# Design review: an antibody Fv against the bacterial toxin HicA

Target, toxin HicA: MKRYKVKEVIKMLEADGWELIATKGDHRQFKHPNKKGKVTVRGQKNEVLNQFLLNSIWKQAGWK

Starting Fv, numbered sequentially along each chain: VH: EVQLVESGGGLVQPGGSLRLSCAASGFDDDPSAMHWVRQAPGKGLEWVASILPPVSYTSYADSVKGRFTISADTSKNTAYLQMNSLRAEDTAVYYCARQHYGGAGARRSLGYWGQGTLVTVSS VL: DIQMTQSPSSLSASVGDRVTITCRASQSISSYLAWYQQKPGKAPKLLIYSASYLHSGVPSRFSGSRSGTDFTLTISSLQPEDFATYYCQQYYDDLFTFGQGTKVEIK

Co-folded model of the target and the binder:
């Protein structure tokens, strides 16, 4: 199963049209202009995300 | 040094199939959405499909939905367009394009384009 | 579906003229609009994204603006190399619709 760094996940979100709207510490919140909800990504940019965090992000982004 | 090169175009009969390839080189390892855009002879640009590898999130124009499939092989930095049940109106130059990533904010405009490959659907 | 209606379909102008091309969206697309230039036999080239942001390397005579659902590409002083067809494209939704194009001919 491929692992992703925080910075890679951010770039996937941006490629799908999610835009950063808030940063508090290492927590980043994203919104999409025509999708409901928010996506929250926590961690430093080079930190590798565990599978539970990736699955949560995938669900929030609508990627499953 | 960045480059997108399409291949796989040609002449095909109606109802036939073709597979187009778009090889990317010189780009960073960053995830980026890839697009196919076509242009019929003497006509304007028409968006066809997009994919966000590696999550394989895809979208299609209604005109090709159910007949065309976009896919990607991230290990080869290559996107594909499988075109089935081809019709005369699918005749076009097919461009691949890659989204432009800027600094702050999200951008989904098409900053990089290949040279195009011609698909002719004719008896 | 979002339709992009571009006008005029063609125009003819002299070097030095101010040229204006418009694109109307059938619904709000915020500022998620790009402009492209295409010269004969070549792939399109990005000029403007986010309605008004000039892409790197594009001459400053090109500018973009938005008023509601109306978008404008302006060439302040037309040059011989600006002979081309221009397209708008919305990227608000996942369908990425183009306008039908505007051909600019230099007299």
């Amino acid at each position: 199963m491929k692992r992703y760094k925080v910075k890679e996940v951010i770039k996937m979100l941006e490629a799908d049209g999610w835009e950063l709207i808030a940063t508090k510490g290492d927590h980043r919140q994203f919104k999409h202009p025509n999708k409901k909800g928010k996506v929250t990504v926590r961690g430093q940019k080079n930190e590798v995300l565990n599978q539970f965090l990736l699955n949560s992000i995938w669900k929030q982004a609508g990627w499953k | 040094e960045v480059q997108l090169v399409e291949s796989g175009g040609g002449l095909v009969q109606p109802g036939g199939s073709l597979r187009l390839s778009c090889a990317a080189s010189g780009f960073d390892d960053d995830p980026s959405a890839m697009h196919w855009v076509r242009q019929a002879p003497g006509k304007g640009l028409e968006w066809v499909a997009s994919i966000l590898p590696p999550v394989s999130y895809t979208s299609y124009a209604d005109s090709v939905k159910g007949r065309f499939t976009i896919s990607a092989d991230t290990s080869k930095n290559t996107a594909y367009l499988q075109m089935n049940s081809l019709r005369a109106e699918d005749t076009a130059v097919y461009y691949c394009a890659r989204q432009h990533y800027g600094g702050a904010g999200a951008r989904r405009s098409l900053g990089y384009w290949g040279q195009g490959t011609l698909v002719t659907v004719s008896s | 579906d979002i339709q992009m209606t571009q006008s005029p379909s063609s125009l003819s102008a002299s070097v030095g003229d101010r040229v204006t091309i418009t694109c109307r969206a059938s619904q709000s697309i915020s500022s998620y609009l790009a402009w492209y230039q295409q010269k004969p036999g070549k792939a399109p080239k990005l000029l403007i994204y986010s309605a008004s942001y000039l892409h790197s390397g594009v001459p400053s005579r090109f500018s973009g603006s938005r008023s509601g659902t109306d978008f404008t590409l302006t060439i302040s002083s037309l040059q011989p190399e600006d002979f081309a067809t221009y397209y708008c494209q919305q990227y608000y939704d996942d369908l990425f619709t183009f306008g039908q194009g505007t051909k600019v001919e230099i007299k």

All structures and binding effects here were model predictions, and experiments might show otherwise.

## 1. VL Y32->W

VL Y32, in CDR-L1, hydrogen-bonded to target E19 and rested against E19 and P33. The way I saw it, tryptophan here was a predicted loss for binding. The variant could not be placed reliably, so the starting Fv remained the baseline. Losing the hydroxyl or enlarging the ring may have been responsible.

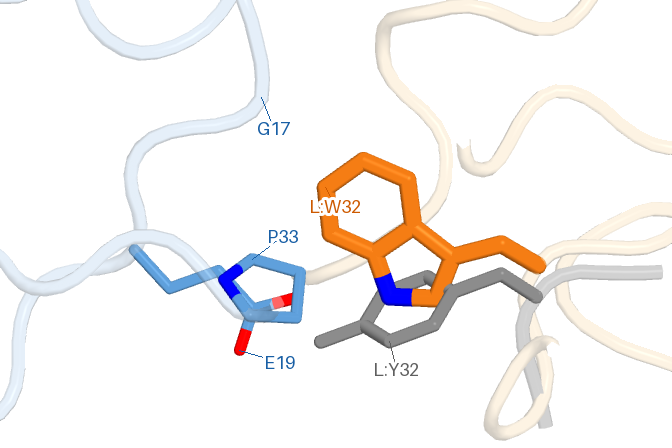
VL Y32->W near target G17, E19 and P33, with the old side chain gray, the new one orange and target residues blue. The close-ups each come from a single predicted structure, whose polar contacts are dashed; some don't hold up in repeat predictions, and the text doesn't count them.

## 2. VL Y92->I

VL Y92, in CDR-L3, lay against target P33 and N34, with a backbone hydrogen bond to N34. Honestly, the isoleucine mutant looked like a large improvement in predicted binding, and it became the baseline. VL I92 kept the P33 contact without the hydrogen bond, suggesting that a compact hydrophobic side chain fitted this loop better.

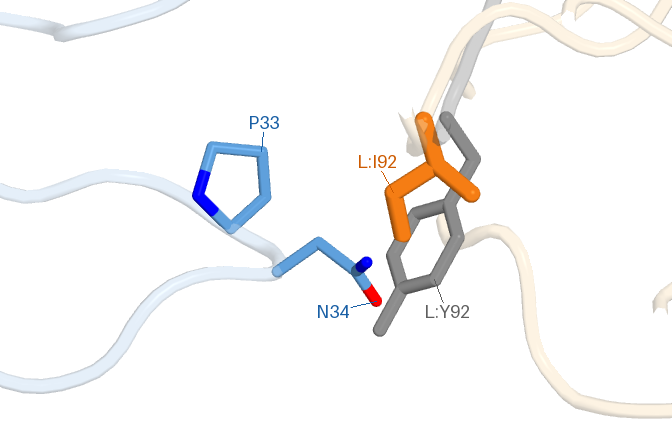
VL Y92->I beside target P33 and N34.

## 3. VH L52->V and VL D93->I

The changes were valine for VH L52, which touched target M12 and W63 from CDR-H2, and isoleucine for VL D93, which grazed target N34. The predicted hold was looser, and neither was kept. VH V52 met target D16 instead, VL I93 packed against target N34, and VH R108 gained contacts with target A15 and D16. Lost hydrophobic packing may have outweighed these additions.

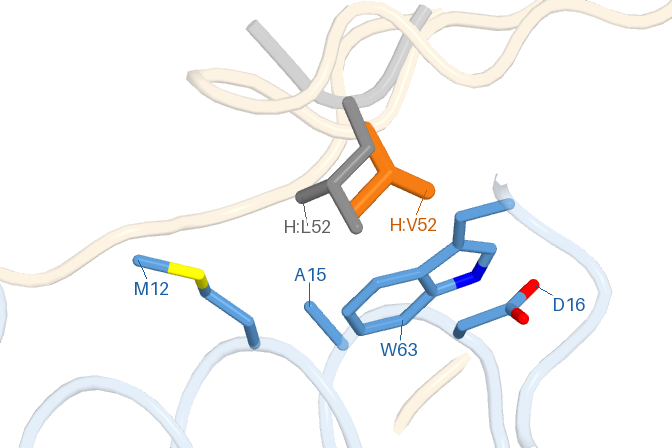
VH L52->V with target M12, A15, D16 and W63.

## 4. VH G105->E and VL D93->E

This variant put glutamate at VH G105, a CDR-H3 residue with no lasting target contact, and at VL D93, on the edge of target N34. Its predicted binding was weaker than the baseline's, so it was dropped. VL E93 leaned on N34, while VH E105 found no partner. Added negative charge near an acidic target patch was one possible cause.

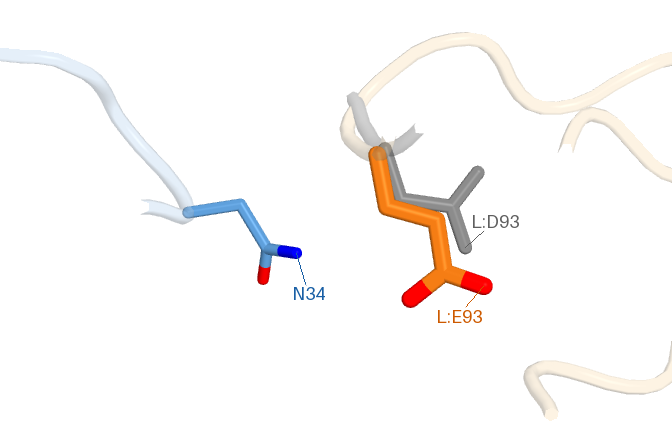
VL D93->E beside target N34.

## 5. VH R107->N

VH R107, in CDR-H3, lay against target E14 and formed a salt bridge with it. As I read the prediction, asparagine was a non-event for binding, and arginine stayed. VH N107 made no stable contact, but VH A106 reached target E14 and G17, and VH P31 reached target E8, perhaps compensating.

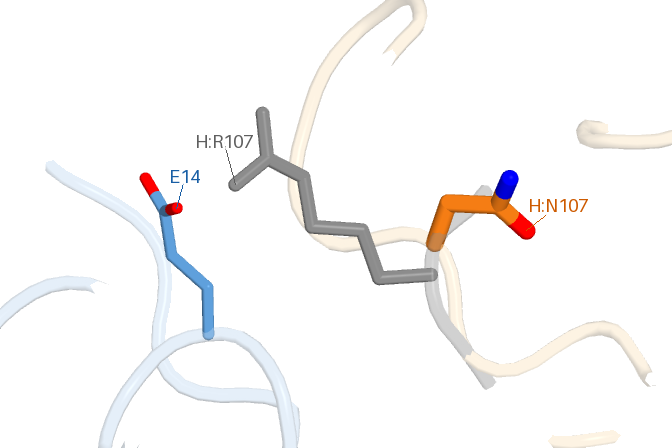
VH R107->N beside target E14.

## 6. VH A104->K and VL D94->N

VH A104 brushed target E19, while VL D94 formed a salt bridge with target K35 but sat near the like charge of target D16. Frankly, the double mutant looked like an improvement in modelled binding, and both substitutions were carried forward. VL N94 only skimmed D16 and K35, VH K104 had no settled partner, and VH R107 and R108 gained packing against target A15. Relief of repulsion plausibly helped, although neither substitution was tested alone.

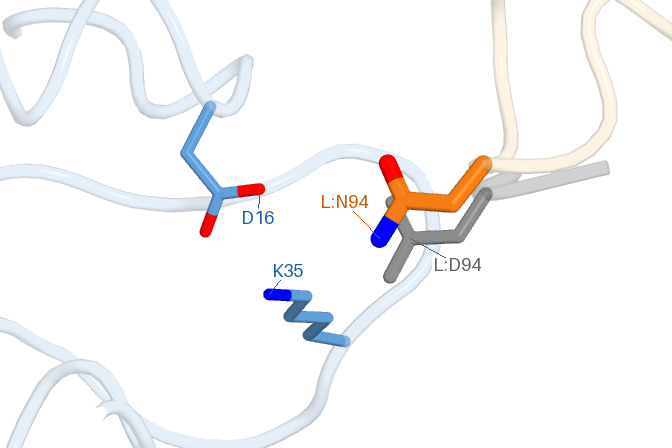
VL D94->N with target D16 and K35.

## 7. VH A33->M

The change was methionine for VH A33, in CDR-H1, which scarcely reached target A15. The computed hold was tighter, making this the baseline. VH M33 packed against target D16, VH L52 and Q99 met target A15, and VL N94 hydrogen-bonded to D16, though VL Y32 lost its packing against target E19. The longer side chain probably filled spare room.

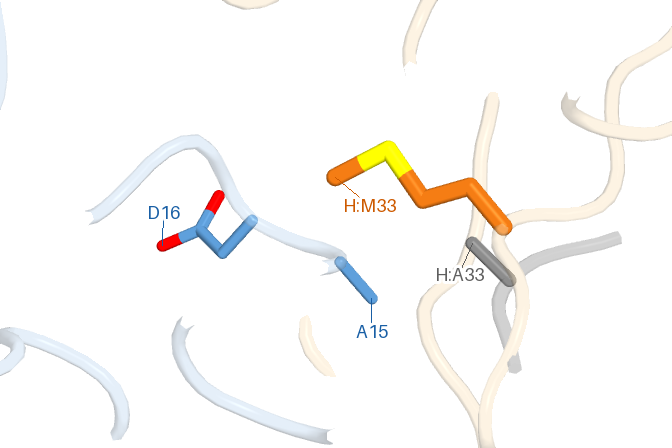
VH A33->M with target A15 and D16.

## 8. VH Y57->R, VH K104->A and VL I92->Y

VH Y57 lay on target D16 and W63 and hydrogen-bonded to K35. By now VH K104 touched target E19, and VL I92 touched target P33 and N34. With all three replaced, predicted binding was far weaker than that of the baseline, which stood. VH R57 kept W63 but brought positive charge near K35, VH A104 lost contact, and VL Y92 regained its backbone hydrogen bond. Repulsion and the reversal of variant 2 may both have contributed.

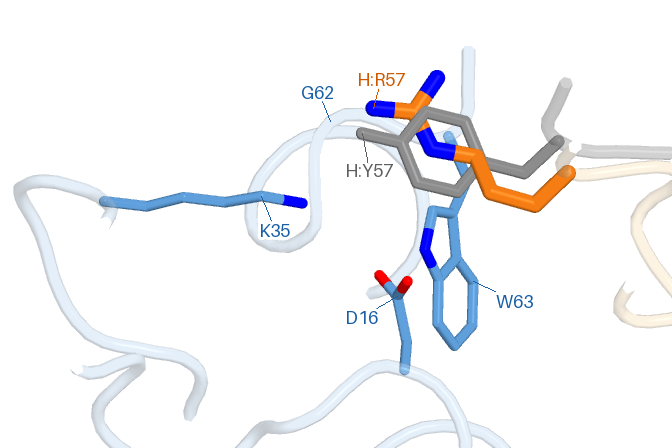
VH Y57->R among target D16, K35, G62 and W63.

## 9. VH L52->D and VH K104->S

VH L52 sat against target A15, D16 and W63, and VH K104 against target E19. To my eye, aspartate and serine here were a large predicted loss for binding, and both were discarded. No dependable pose emerged, but a carboxylate in a partly hydrophobic site beside D16 was the likelier problem.

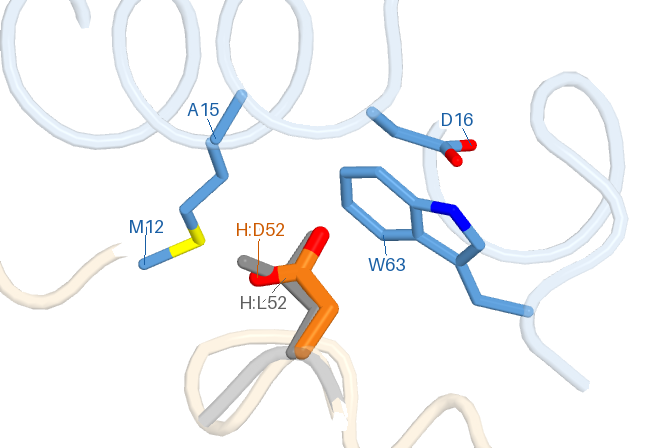
VH L52->D, overlaid on the earlier design's pose, with target M12, A15, D16 and W63.

## 10. VH V55->P, VH S56->G and VH Y57->I

In CDR-H2, VH V55 touched target W58 and W63, VH S56 had no regular partner, and VH Y57 contacted target D16, K35 and W63. Honestly, the triple mutant looked like a step forward in predicted binding, and it became the baseline. VH P55 added target M12, VH G56 stayed free, and VH I57 kept D16 and W63 without the K35 hydrogen bond. VH L52 lost W63. The loop may have fitted the hydrophobic surface better, but no single substitution could be credited.

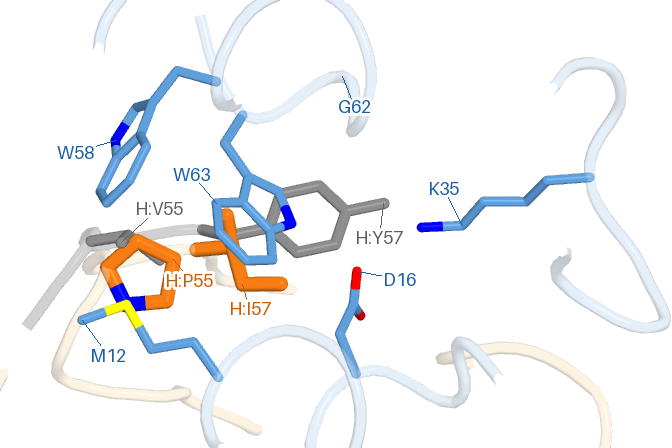
VH V55->P and Y57->I with target M12, D16, K35, W58 and W63.

## 11. VH K104->M

The change was methionine for VH K104, which had no persistent target contact in this baseline. The predicted hold was neither tighter nor looser, so lysine stayed. Methionine also found no partner, suggesting that the charge here mattered little.

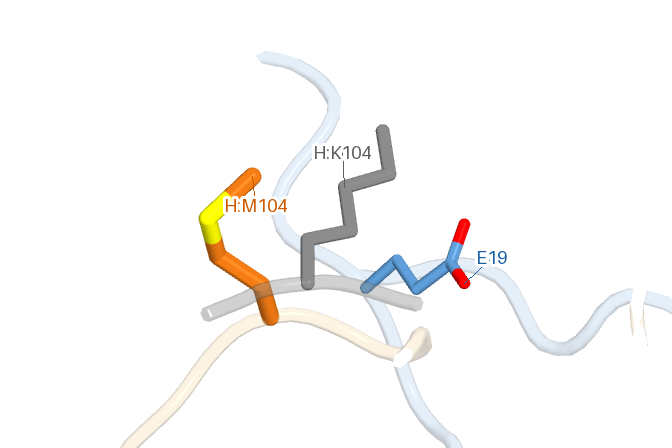
VH K104->M near target E19.

## 12. VH L52->I, VH R108->S and VL N94->A

All three original residues met target D16: VL N94 by a hydrogen bond, and VH L52 and R108 by packing. The latter two also touched target A15, and R108 reached target G17. This variant's computed binding was far weaker than the baseline's, and it was set aside. Its placement was uncertain, so disruption around D16 was only an inference.

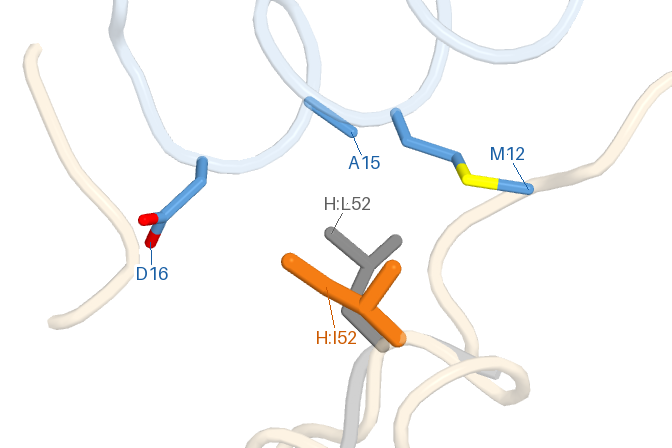
VH L52->I with target M12, A15 and D16.

## 13. VH R108->D and VL Y32->F

VH R108 lay along target A15, D16 and G17, while VL Y32 hydrogen-bonded to target E19 and touched P33. The way I saw it, this pair of substitutions was a predicted loss for binding, and neither was retained. VH D108 disengaged, and VL F32 kept only P33, although VH Y101 and R107 picked up target E14 and G17, respectively. An acid near D16, the missing hydroxyl, or both could have explained it.

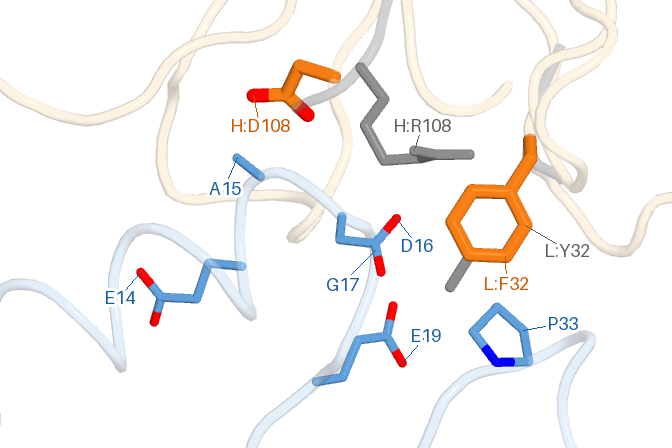
VH R108->D and VL Y32->F with target A15, D16, G17, E19 and P33.

## 14. VH P55->V

VH P55 nestled against target M12, W58 and W63. In truth, the return to valine looked like a wash for predicted binding, and proline stayed. Valine kept the same partners, though VH P54 lost target Y4. The gain in variant 10 therefore probably owed more to VH S56->G, Y57->I or both.

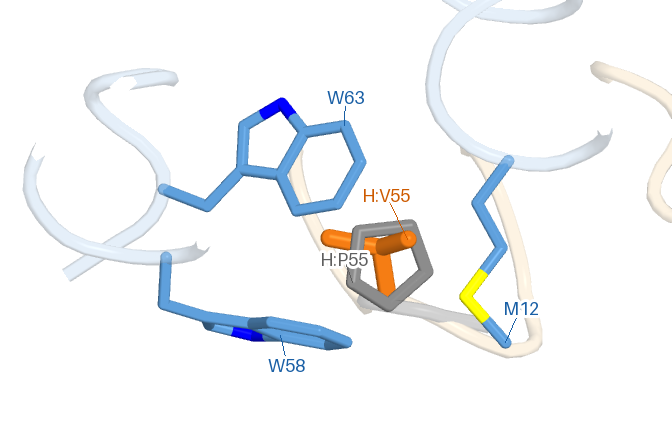
VH P55->V with target M12, W58 and W63.

## 15. VH P55->Y

The change was tyrosine for the same VH proline, on target M12, W58 and W63. The modelled hold was far looser, leaving the baseline unchanged. VH Y55 touched both tryptophans but lost M12, suggesting that the ring was too bulky to settle in.

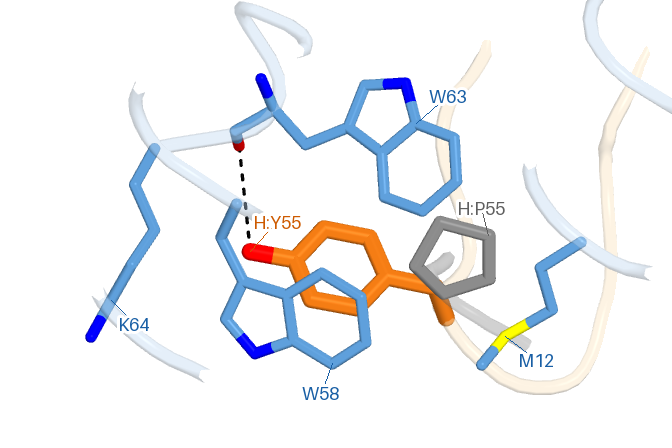
VH P55->Y with target M12, W58, W63 and K64.

## 16. VH L52->M and VH P55->N

This variant replaced VH L52, on target A15 and D16, and VH P55, on target M12, W58 and W63. Its predicted binding was far weaker than the baseline's, and it was dropped. VH M52 shifted to M12 and W63, VH N55 lost M12, and VH P54 traded packing against target Y4 for a backbone hydrogen bond. A polar amide on a hydrophobic patch may have hurt, as may the shift at VH 52.

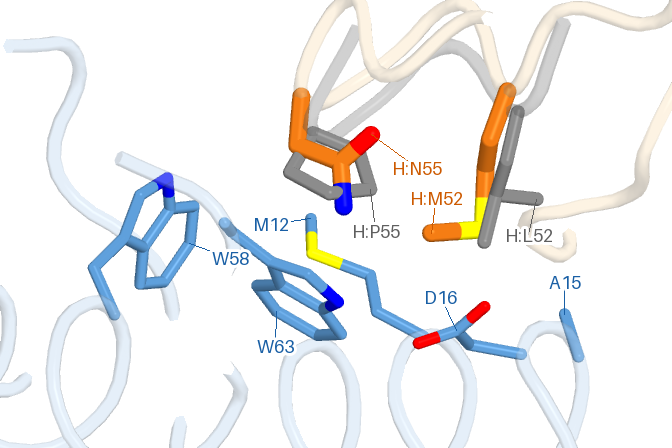
VH P55->N and L52->M with target M12, A15, D16, W58 and W63.

## 17. VH L52->T, VH I57->K and VL I92->W

VH L52 contacted target A15 and D16, VH I57 target D16 and W63, and VL I92 target P33 and N34. In my view, these substitutions were a large predicted loss for binding, and none was kept. No trustworthy pose was available to explain it, although a cation at VH 57 and an aromatic at VL 92 echoed variant 8.

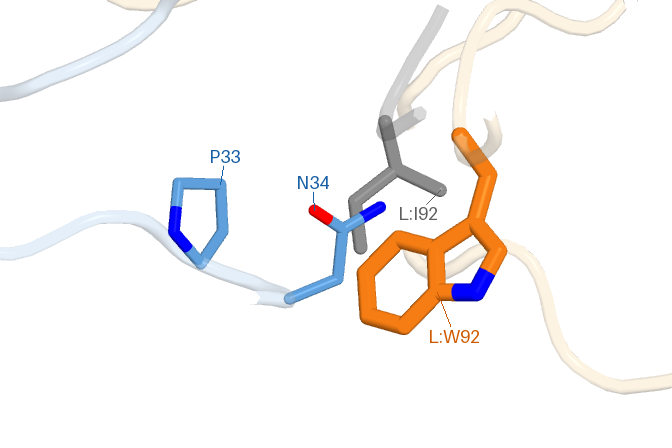
VL I92->W beside target P33 and N34.

## The final design and what the predictions favored

Variant 10 was the best design overall: VH: EVQLVESGGGLVQPGGSLRLSCAASGFDDDPSMMHWVRQAPGKGLEWVASILPPPGITSYADSVKGRFTISADTSKNTAYLQMNSLRAEDTAVYYCARQHYGGKGARRSLGYWGQGTLVTVSS VL: DIQMTQSPSSLSASVGDRVTITCRASQSISSYLAWYQQKPGKAPKLLIYSASYLHSGVPSRFSGSRSGTDFTLTISSLQPEDFATYYCQQYIDNLFTFGQGTKVEIK

It carried VH A33->M, V55->P, S56->G, Y57->I and A104->K, plus VL Y92->I and D94->N. Its predicted binding was far better than the starting Fv's, and its interface was modelled with confidence.

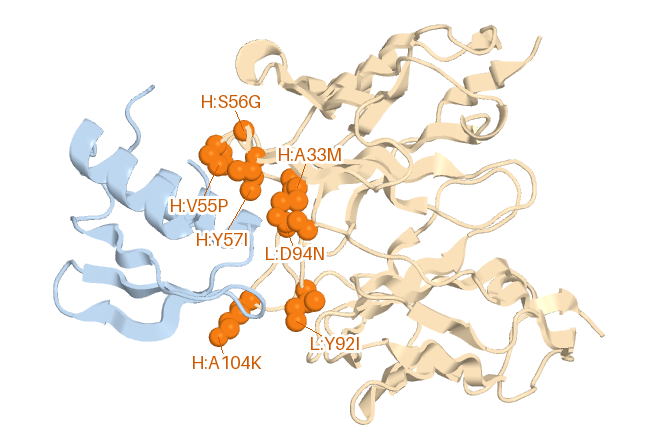
The final complex, with the target pale blue, the binder pale orange and side chains that differ from the start as orange spheres.

The predictions favored compact hydrophobic side chains in CDR-H2: proline or valine at VH 55 against target M12, W58 and W63, isoleucine at VH 57 alongside glycine at VH 56, and leucine at VH 52. Every variant replacing that leucine fared worse, though each carried other substitutions.

Around target A15 and D16, they favored methionine at VH 33 and, on evidence from combined substitutions, arginine at VH 108 and neutral asparagine at VL 94. Near target P33, they favored isoleucine at VL 92 and tyrosine at VL 32, which also hydrogen-bonded to target E19. VH D30, P31, P54 and Q99 supported the interface but were never varied, while VH 104 and 107 each tolerated a substitution.

They argued against bulky or polar residues at VH 55 and large aromatics at VL 92. Less directly, they disfavored positive charge near target K35 and added acids facing target E14, D16 and E19.